The target is an XRE family transcriptional regulator from Acidaminococcaceae.

Target sequence: MGKDTDELFSELTKAKTDKELKTFYERNEEELQHPDAVACLEQLFAKHKLKKADVILNTGLERTFAYHLLAGRKTFTRDKLLIFAIAAHLTIDETQTLLKYAGEGKLYARDARDGMVIHALNHKLDIWKTNELLREMDLPEFVLAG

Starting minibinder: GNNDSFDPDNMTQDDADFMLEQFREAIAEAESKEEIRKVFKFFEYNLLKYGGPDSPAYKKLYRIFMEALQ

Structure prediction before any mutation:
Amino acid sequence: MGKDTDELFSELTKAKTDKELKTFYERNEEELQHPDAVACLEQLFAKHKLKKADVILNTGLERTFAYHLLAGRKTFTRDKLLIFAIAAHLTIDETQTLLKYAGEGKLYARDARDGMVIHALNHKLDIWKTNELLREMDLPEFVLAG
Amino acid sequence: GNNDSFDPDNMTQDDADFMLEQFREAIAEAESKEEIRKVFKFFEYNLLKYGGPDSPAYKKLYRIFMEALQ
């Protein structure tokens, strides 16, 4: 339950003074805090009762690096978001939301590699099986070293 | 630092302290002694690479682990 972008824009443009502008930001502090990839993943882990250590194990990523990503100490790339989505067995809709909040491109069915990711999510494949599929289709695999 | 990767051979003291913090959180969520042992093995791997079994970080990890098993 929150104000959409059009409502925030309308309220902002109505502020005529510096005081009114400051009041706008004070009133809308929570609404102006947009979700990011870390917050989104925290909510999804809570929703699915997933523990960070278990999900990280399923990513195949270096453990310190993976914890830094989840703590917001390093920024997710699109591929790292997809690795976590697959490791956590997120739904396609959840993955699209995660990509959106990270400012990354959504899964696009006409992209063959994205199609393989959609297939992996739909069938709850792990990352290693997903990479096998990508390799068989001559598509770039997820890089897990790092 | 590098935003897209991590070099495990260049783990810093800050990285070790951070991993100990994450270990404490994981232990707090554990629901059995079996899970506590799994979590310990998961974090032990990184801290042994950092400074070996005699390092202050590893000793602290082990102390937290033993306290959790009691």
């Amino acid at each position: 339950m929150g104000k959409d972008t059009d409502e925030l824009f309308s309220e902002l443009t109505k502020a005529k003074t510096d005081k009114e502008l400051k009041t706008f930001y004070e009133r809308n502090e929570e609404e102006l805090q947009h979700p990011d990839a870390v917050a989104c993943l925290e909510q999804l882990f809570a929703k699915h009762k997933l523990k960070k250590a278990d999900v990280i194990l399923n990513t195949g990523l270096e453990r310190t690096f993976a914890y830094h990503l989840l703590a917001g100490r390093k920024t997710f790339t699109r591929d790292k978001l997809l690795i976590f989505a697959i490791a956590a067995h997120l739904t396609i809709d959840e993955t699209q939301t995660l990509l959106k909040y990270a400012g990354e491109g959504k899964l696009y069915a006409r992209d063959a590699r994205d199609g393989m990711v959609i297939h992996a999510l739909n069938h709850k494949l792990d990352i290693w099986k997903t990479n096998e599929l990508l390799r068989e289709m001559d598509l770039p695999e997820f890089v897990l070293a790092g | 630092g590098n935003n897209d990767s991590f070099d495990p051979d260049n783990m810093t003291q800050d990285d070790a302290d951070f991993m100990l913090e994450q270990f404490r959180e994981a232990i707090a969520e554990a629901e059995s002694k079996e899970e506590i042992r799994k979590v310990f093995k998961f974090f032990e791997y990184n801290l042994l690479k950092y400074g070996g079994p005699d390092s202050p970080a590893y000793k602290k990890l082990y102390r937290i682990f033993m306290e959790a098993l009691q």

None of these binders has been made or tested; the structures and the effects on binding are all computed predictions.

## Variant 1

My guess from the modelling is that F6→L + F18→H + M19→A + N46→M in the binder greatly weakens binding. In the starting design, our first parent, F6, F18 and M19 cover the target helix bearing T64, F65, Y67 and H68, while N46 hydrogen-bonds to target E62 and T64. The variant cannot be placed reliably. Lost hydrophobic coverage is a plausible cause, but no single substitution can be blamed.

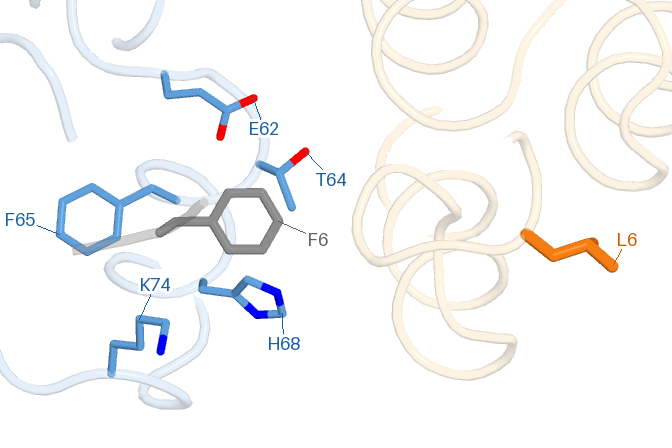
F6→L laid onto the parent's pose near target E62, T64, F65 and H68, with the old side chain gray, the new one orange and target residues blue. The close-ups each come from a single predicted structure, whose polar contacts are dashed; some don't hold up in repeat predictions, and the text doesn't count them.

## Variant 2

M19→L in the binder is expected to lower affinity for the target. Methionine lies against target T64 and Y67, whereas leucine keeps only T64. Both are hydrophobic, so I infer that the site prefers the reach and flexibility of the unbranched chain.

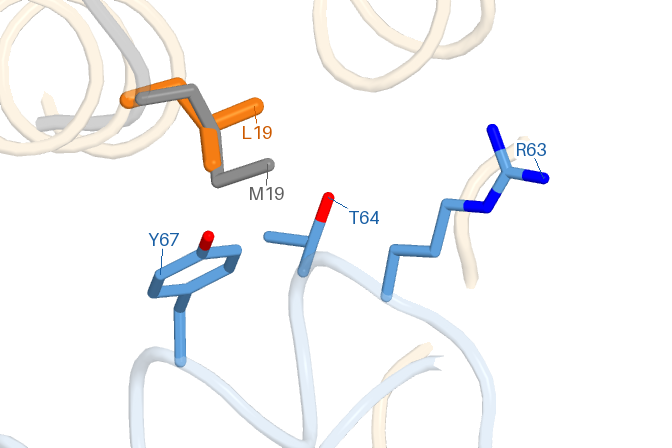
M19→L beside target R63, T64 and Y67.

## Variant 3

The G1→D + F18→E + F42→D + N46→S variant is predicted to bind far less strongly. The parent's G1 makes no lasting contact, but F18 rests on target Y67, H68, A71 and R73, and F42 on target A53, I56, L57, R63 and Y67. No dependable pose emerges, possibly because burying carboxylates where those rings sat is too costly.

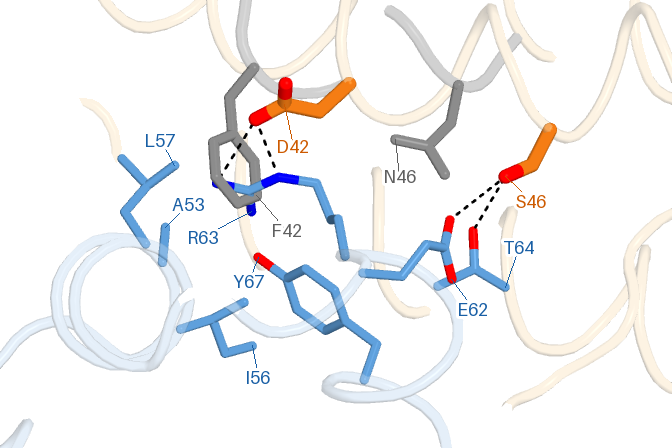
F42→D and N46→S with target residues including I56, L57, E62, R63 and Y67.

## Variant 4

For N2→S + D14→E + N46→D, the computed result is a loss in affinity. Binder position 2 gives up a backbone hydrogen bond to target K74, and position 14 its salt bridge to target R73. D46 leans on target R63 but loses the amide's hydrogen bonds and brings negative charge close to target E62. Any of these could contribute.

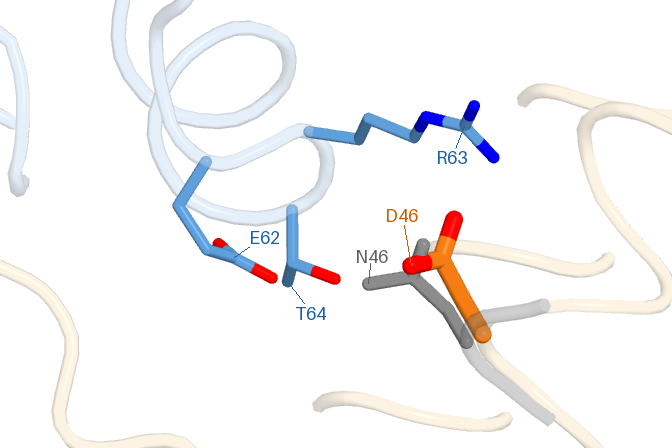
N46→D beside target E62, R63 and T64.

## Variant 5

Following D4→M + F6→H + M11→H + F18→W, the modelled complex shows severely impaired binding. The parent's D4 and M11 only graze the target, so I suspect the phenylalanines, both of which meet target H68. Histidine is more polar and tryptophan bulkier, but without a trustworthy pose this remains conjecture.

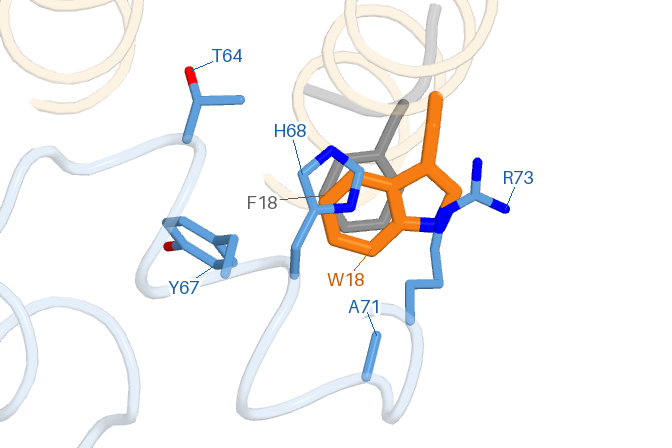
F18→W with target T64, Y67, H68, A71 and R73.

## Variant 6

I expect D4→W + Y45→D + N46→W to weaken binding greatly. In the binder, W4 finds target K74, and D45, like the tyrosine, only brushes target R63. W46 sits against target T64 and hydrogen-bonds to it, but the bond to target E62 is gone. Binder F6 also leaves target F65 and H68, suggesting that the new contacts come at the expense of the original fit.

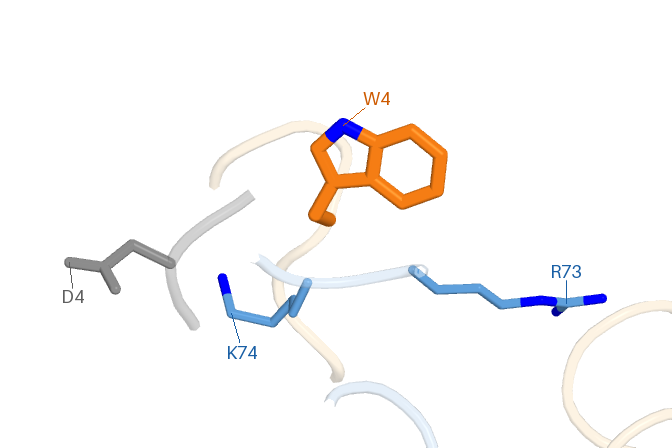
D4→W near target R73 and K74, with the old binder laid onto the new pose.

## Variant 7

M11→A + E29→H + Y45→L in the binder is expected to lower affinity. H29 keeps the hydrogen bond to target K51, which uses the binder's backbone, and L45 still skims target R63. A11 loses a faint contact with target T64, binder F6 loses target H68, and binder Y50 gains a hydrogen bond to target T64. The loss at F6 may matter, though I cannot trace it to one substitution.

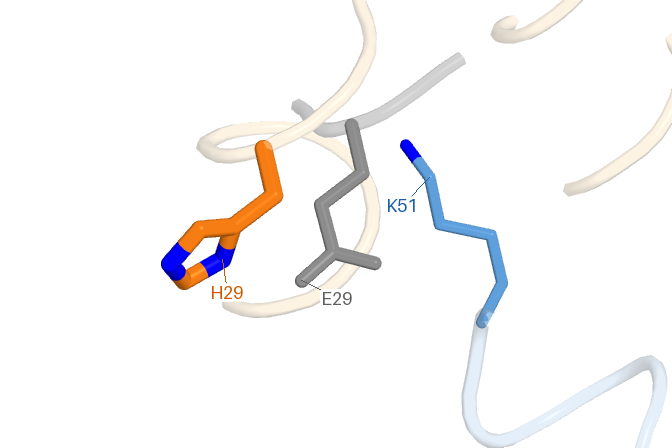
E29→H beside target K51.

## Variant 8

The Y45→P variant probably binds more strongly, by prediction, and becomes the parent. The contacts do not readily explain this, since either residue only grazes target R63. Binder N46 now rests against that arginine, while binder F6 and F42 lose target E62 and A53, respectively. Proline tends to distort helices, so it may adjust how the binder's second helix presents F42 and N46.

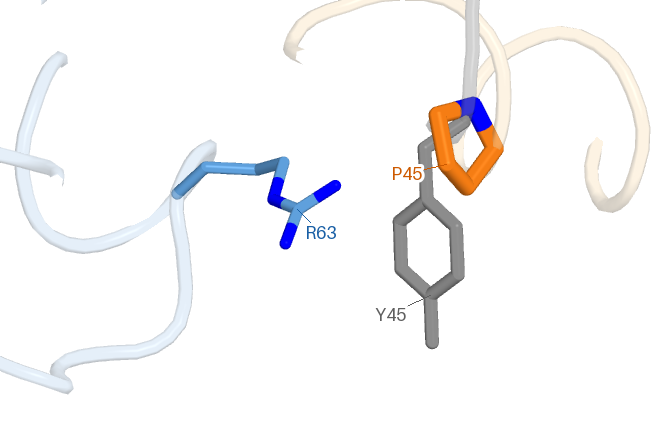
Y45→P beside target R63.

## Variant 9

Set against the target, N3→D + E31→D + L47→F gives a predicted gain in affinity, and all three are carried forward. In the binder, D3 remains marginal, D31 preserves the salt bridge to target K51, and F47 has no lasting contact. Binder N46 gains a hydrogen bond to target R63 as F42 leaves target Y67. The benefit may be indirect, and its source is unresolved.

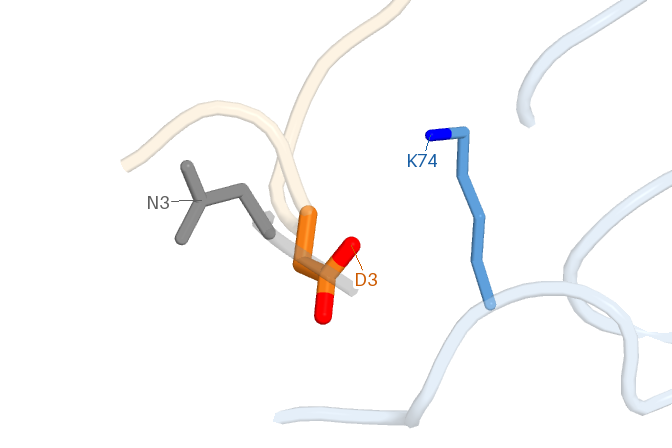
N3→D beside target K74.

## Variant 10

Following E25→K + D31→E + P45→Y, the complex shows impaired binding in the prediction. Binder position 25 loses its light touch on target K52, and position 31 its salt bridge to target K51, although glutamate made that bridge in the starting design. Y45 settles against target R63 and binder F42 regains target A53 and Y67. However, binder F6 trades target H68 for E62, and binder P8 and M19 lose target E62 and R63, respectively. Extra packing in one place need not improve the whole.

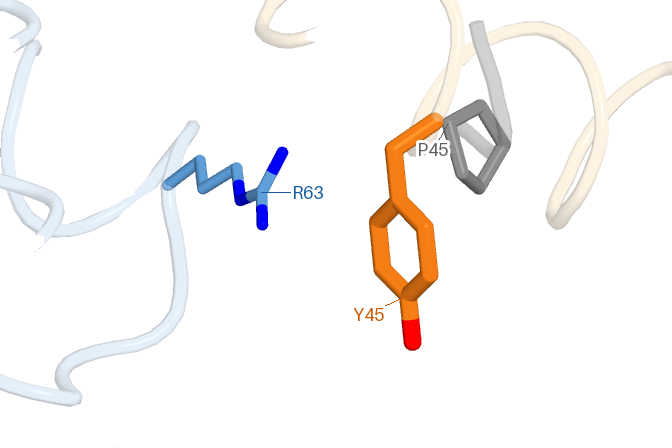
P45→Y beside target R63.

## Variant 11

My guess from the models is that D3→N + N10→D + V39→I + S55→G strengthens binding, and this becomes the parent. None of the new residues holds a contact with the target, and of the old ones only D3 brushed it. Binder K38 now lies against target L57. The neighbouring I39 might encourage that, but nothing isolates its effect.

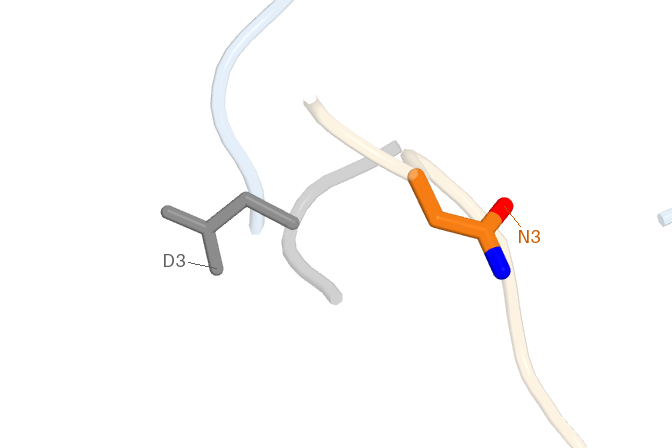
D3→N, with the old binder laid onto the new pose and no target residue close enough to draw.

## Variant 12

D14→Y + F18→W + P45→Y + N46→E in the binder is expected to lower affinity sharply. There is no reliable pose, so I reason from the parent. Y14 cannot make the salt bridge to target R73, W18 enlarges a ring already in close contact, and the proline is gone. E46 also puts an acid where an amide hydrogen-bonded to target E62, R63 and T64.

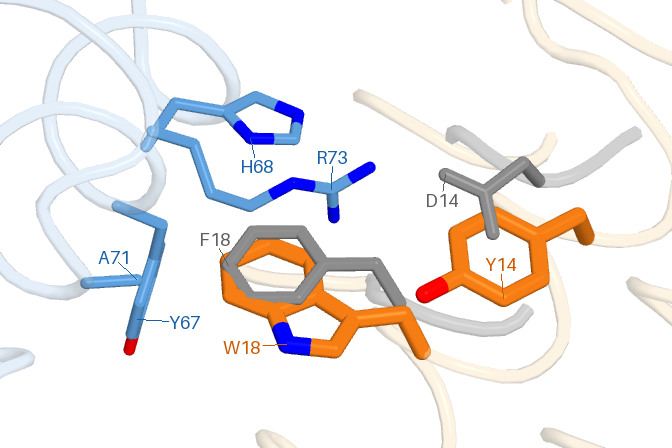
F18→W and D14→Y with target Y67, H68, A71 and R73.

## Variant 13

The K60→E variant is predicted to bind about as strongly as the parent, and is not kept. Neither residue at this site in the binder's third helix engages the target, which likely explains why charge reversal is tolerated. A new hydrogen bond from binder Q22 to target K52 brings no evident benefit.

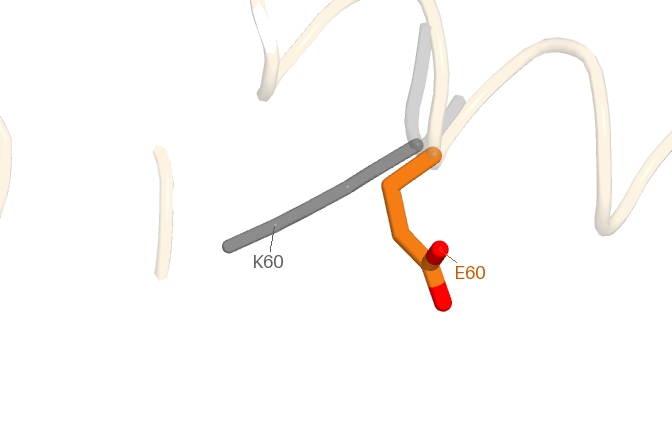
K60→E, with no target residue close enough to draw.

## Variant 14

For S5→E + F42→N + N46→A + G55→N, the computed result is a large loss in affinity. Binder N42 keeps its packing and backbone hydrogen bond with target R63 but no longer reaches target I56 and L57. A46 cannot make the amide's hydrogen bonds, and binder K38 and P45 lose their contacts too. E5 leaves target G146, while position 55 stays unengaged. I suspect mainly the loosened second helix.

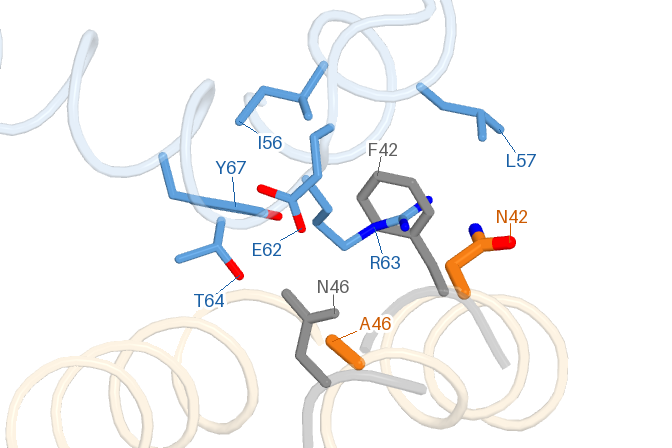
F42→N and N46→A with target I56, L57, E62, R63, T64 and Y67.

## Variant 15

Following S5→T + F42→L + F47→L + K49→P, the modelled complex shows greatly impaired binding. Binder L42 holds target R63 but loses I56 and L57, so hydrophobicity alone may not replace the ring. Binder T5, F6, M19 and K38 also lose contacts, despite new ones from D4 to target K80 and F6 to target E62. Binder positions 47 and 49 stay off the target, though a second proline could disturb their helix.

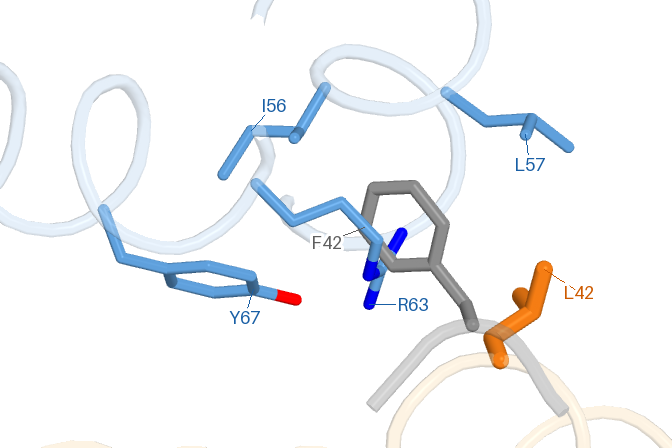
F42→L with target I56, L57, R63 and Y67.

## Variant 16

I expect K49→L to leave binding essentially unchanged, and the parent stays. Neither side chain at this position in the binder's second helix makes a lasting target contact, so the added hydrophobic surface presumably has nothing to bind.

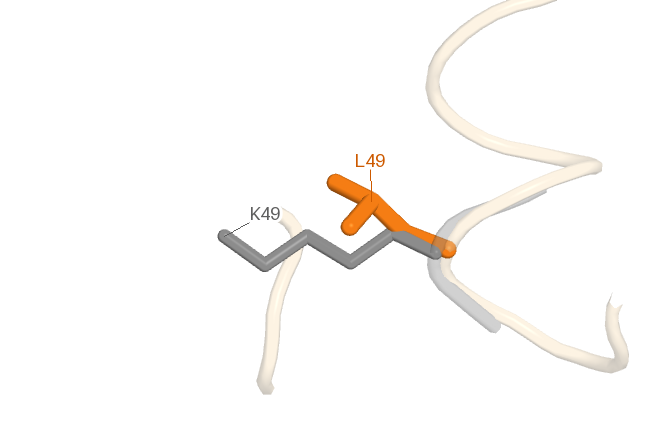
K49→L, with no target residue near enough to show.

## Variant 17

N3→D + Y50→F + K60→E in the binder is expected to leave affinity intact, and is not carried forward. D3 gains only glancing contacts with target F65, K74 and T75, while positions 50 and 60 are unengaged before and after. This fits a tolerant periphery.

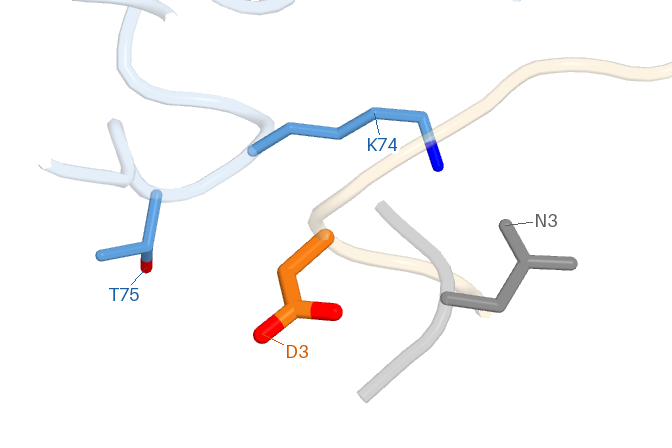
N3→D near target K74 and T75, with the old binder laid onto the new pose.

## Variant 18

The D15→H + D31→V + F42→Y variant is predicted to bind far less strongly. In the parent, D15 hydrogen-bonds to target H68, D31 pairs with target K51, and F42 covers target I56, L57 and R63. The variant has no convincing pose. Losing either acid, or pushing a hydroxyl into a nonpolar patch, could be responsible.

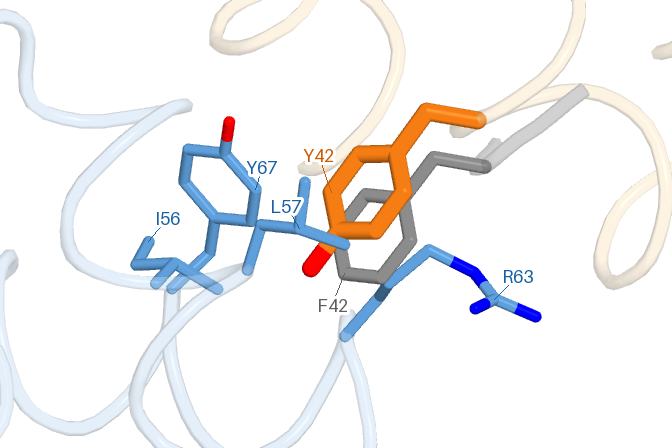
F42→Y with target I56, L57, R63 and Y67.

## The resulting design

The best design is variant 11, with far better predicted binding than the start. It carries N10→D + E31→D + V39→I + Y45→P + L47→F + S55→G.

Final sequence: GNNDSFDPDDMTQDDADFMLEQFREAIAEADSKEEIRKIFKFFEPNFLKYGGPDGPAYKKLYRIFMEALQ

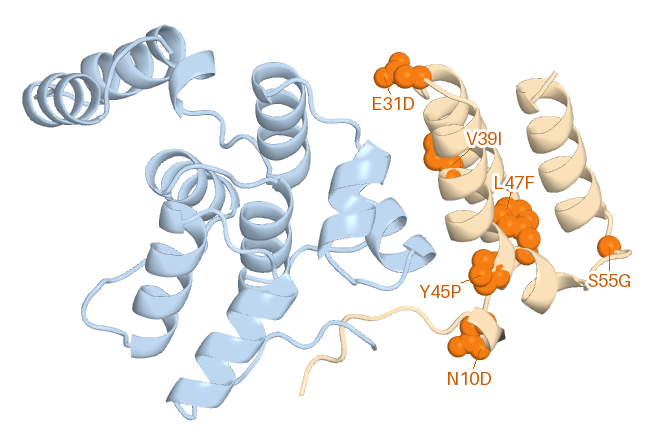
The whole final complex, with the target pale blue, the binder pale orange and side chains that differ from the start as orange spheres.

## What this target wants

The predictions favor hydrophobic coverage of the target helix running through R63 to A71, and of the adjoining I56 and L57. The binder supplies this with F6 over target T64, F65 and H68, F18 over target Y67, H68, A71 and R73, and F42 over target I56, L57 and R63. Every variant replacing one of these phenylalanines fares far worse, though always alongside other substitutions. At binder position 19, a direct comparison favors methionine over leucine.

Around that core, the models favor an asparagine at binder position 46 to hydrogen-bond with target E62, R63 and T64. They also favor acids on the binder: D14 for target R73, D15 for target H68, and D31 and E35 for target K51. Proline in place of tyrosine at binder position 45 is the only gain tied to a single substitution.

The changes to avoid, on these predictions, are resizing the phenylalanines or making them polar, placing an acid beside target E62, and giving up the salt bridges. K49→L and K60→E are tolerated without benefit, and the predicted gains all come from variants that keep the central side chains and alter their surroundings.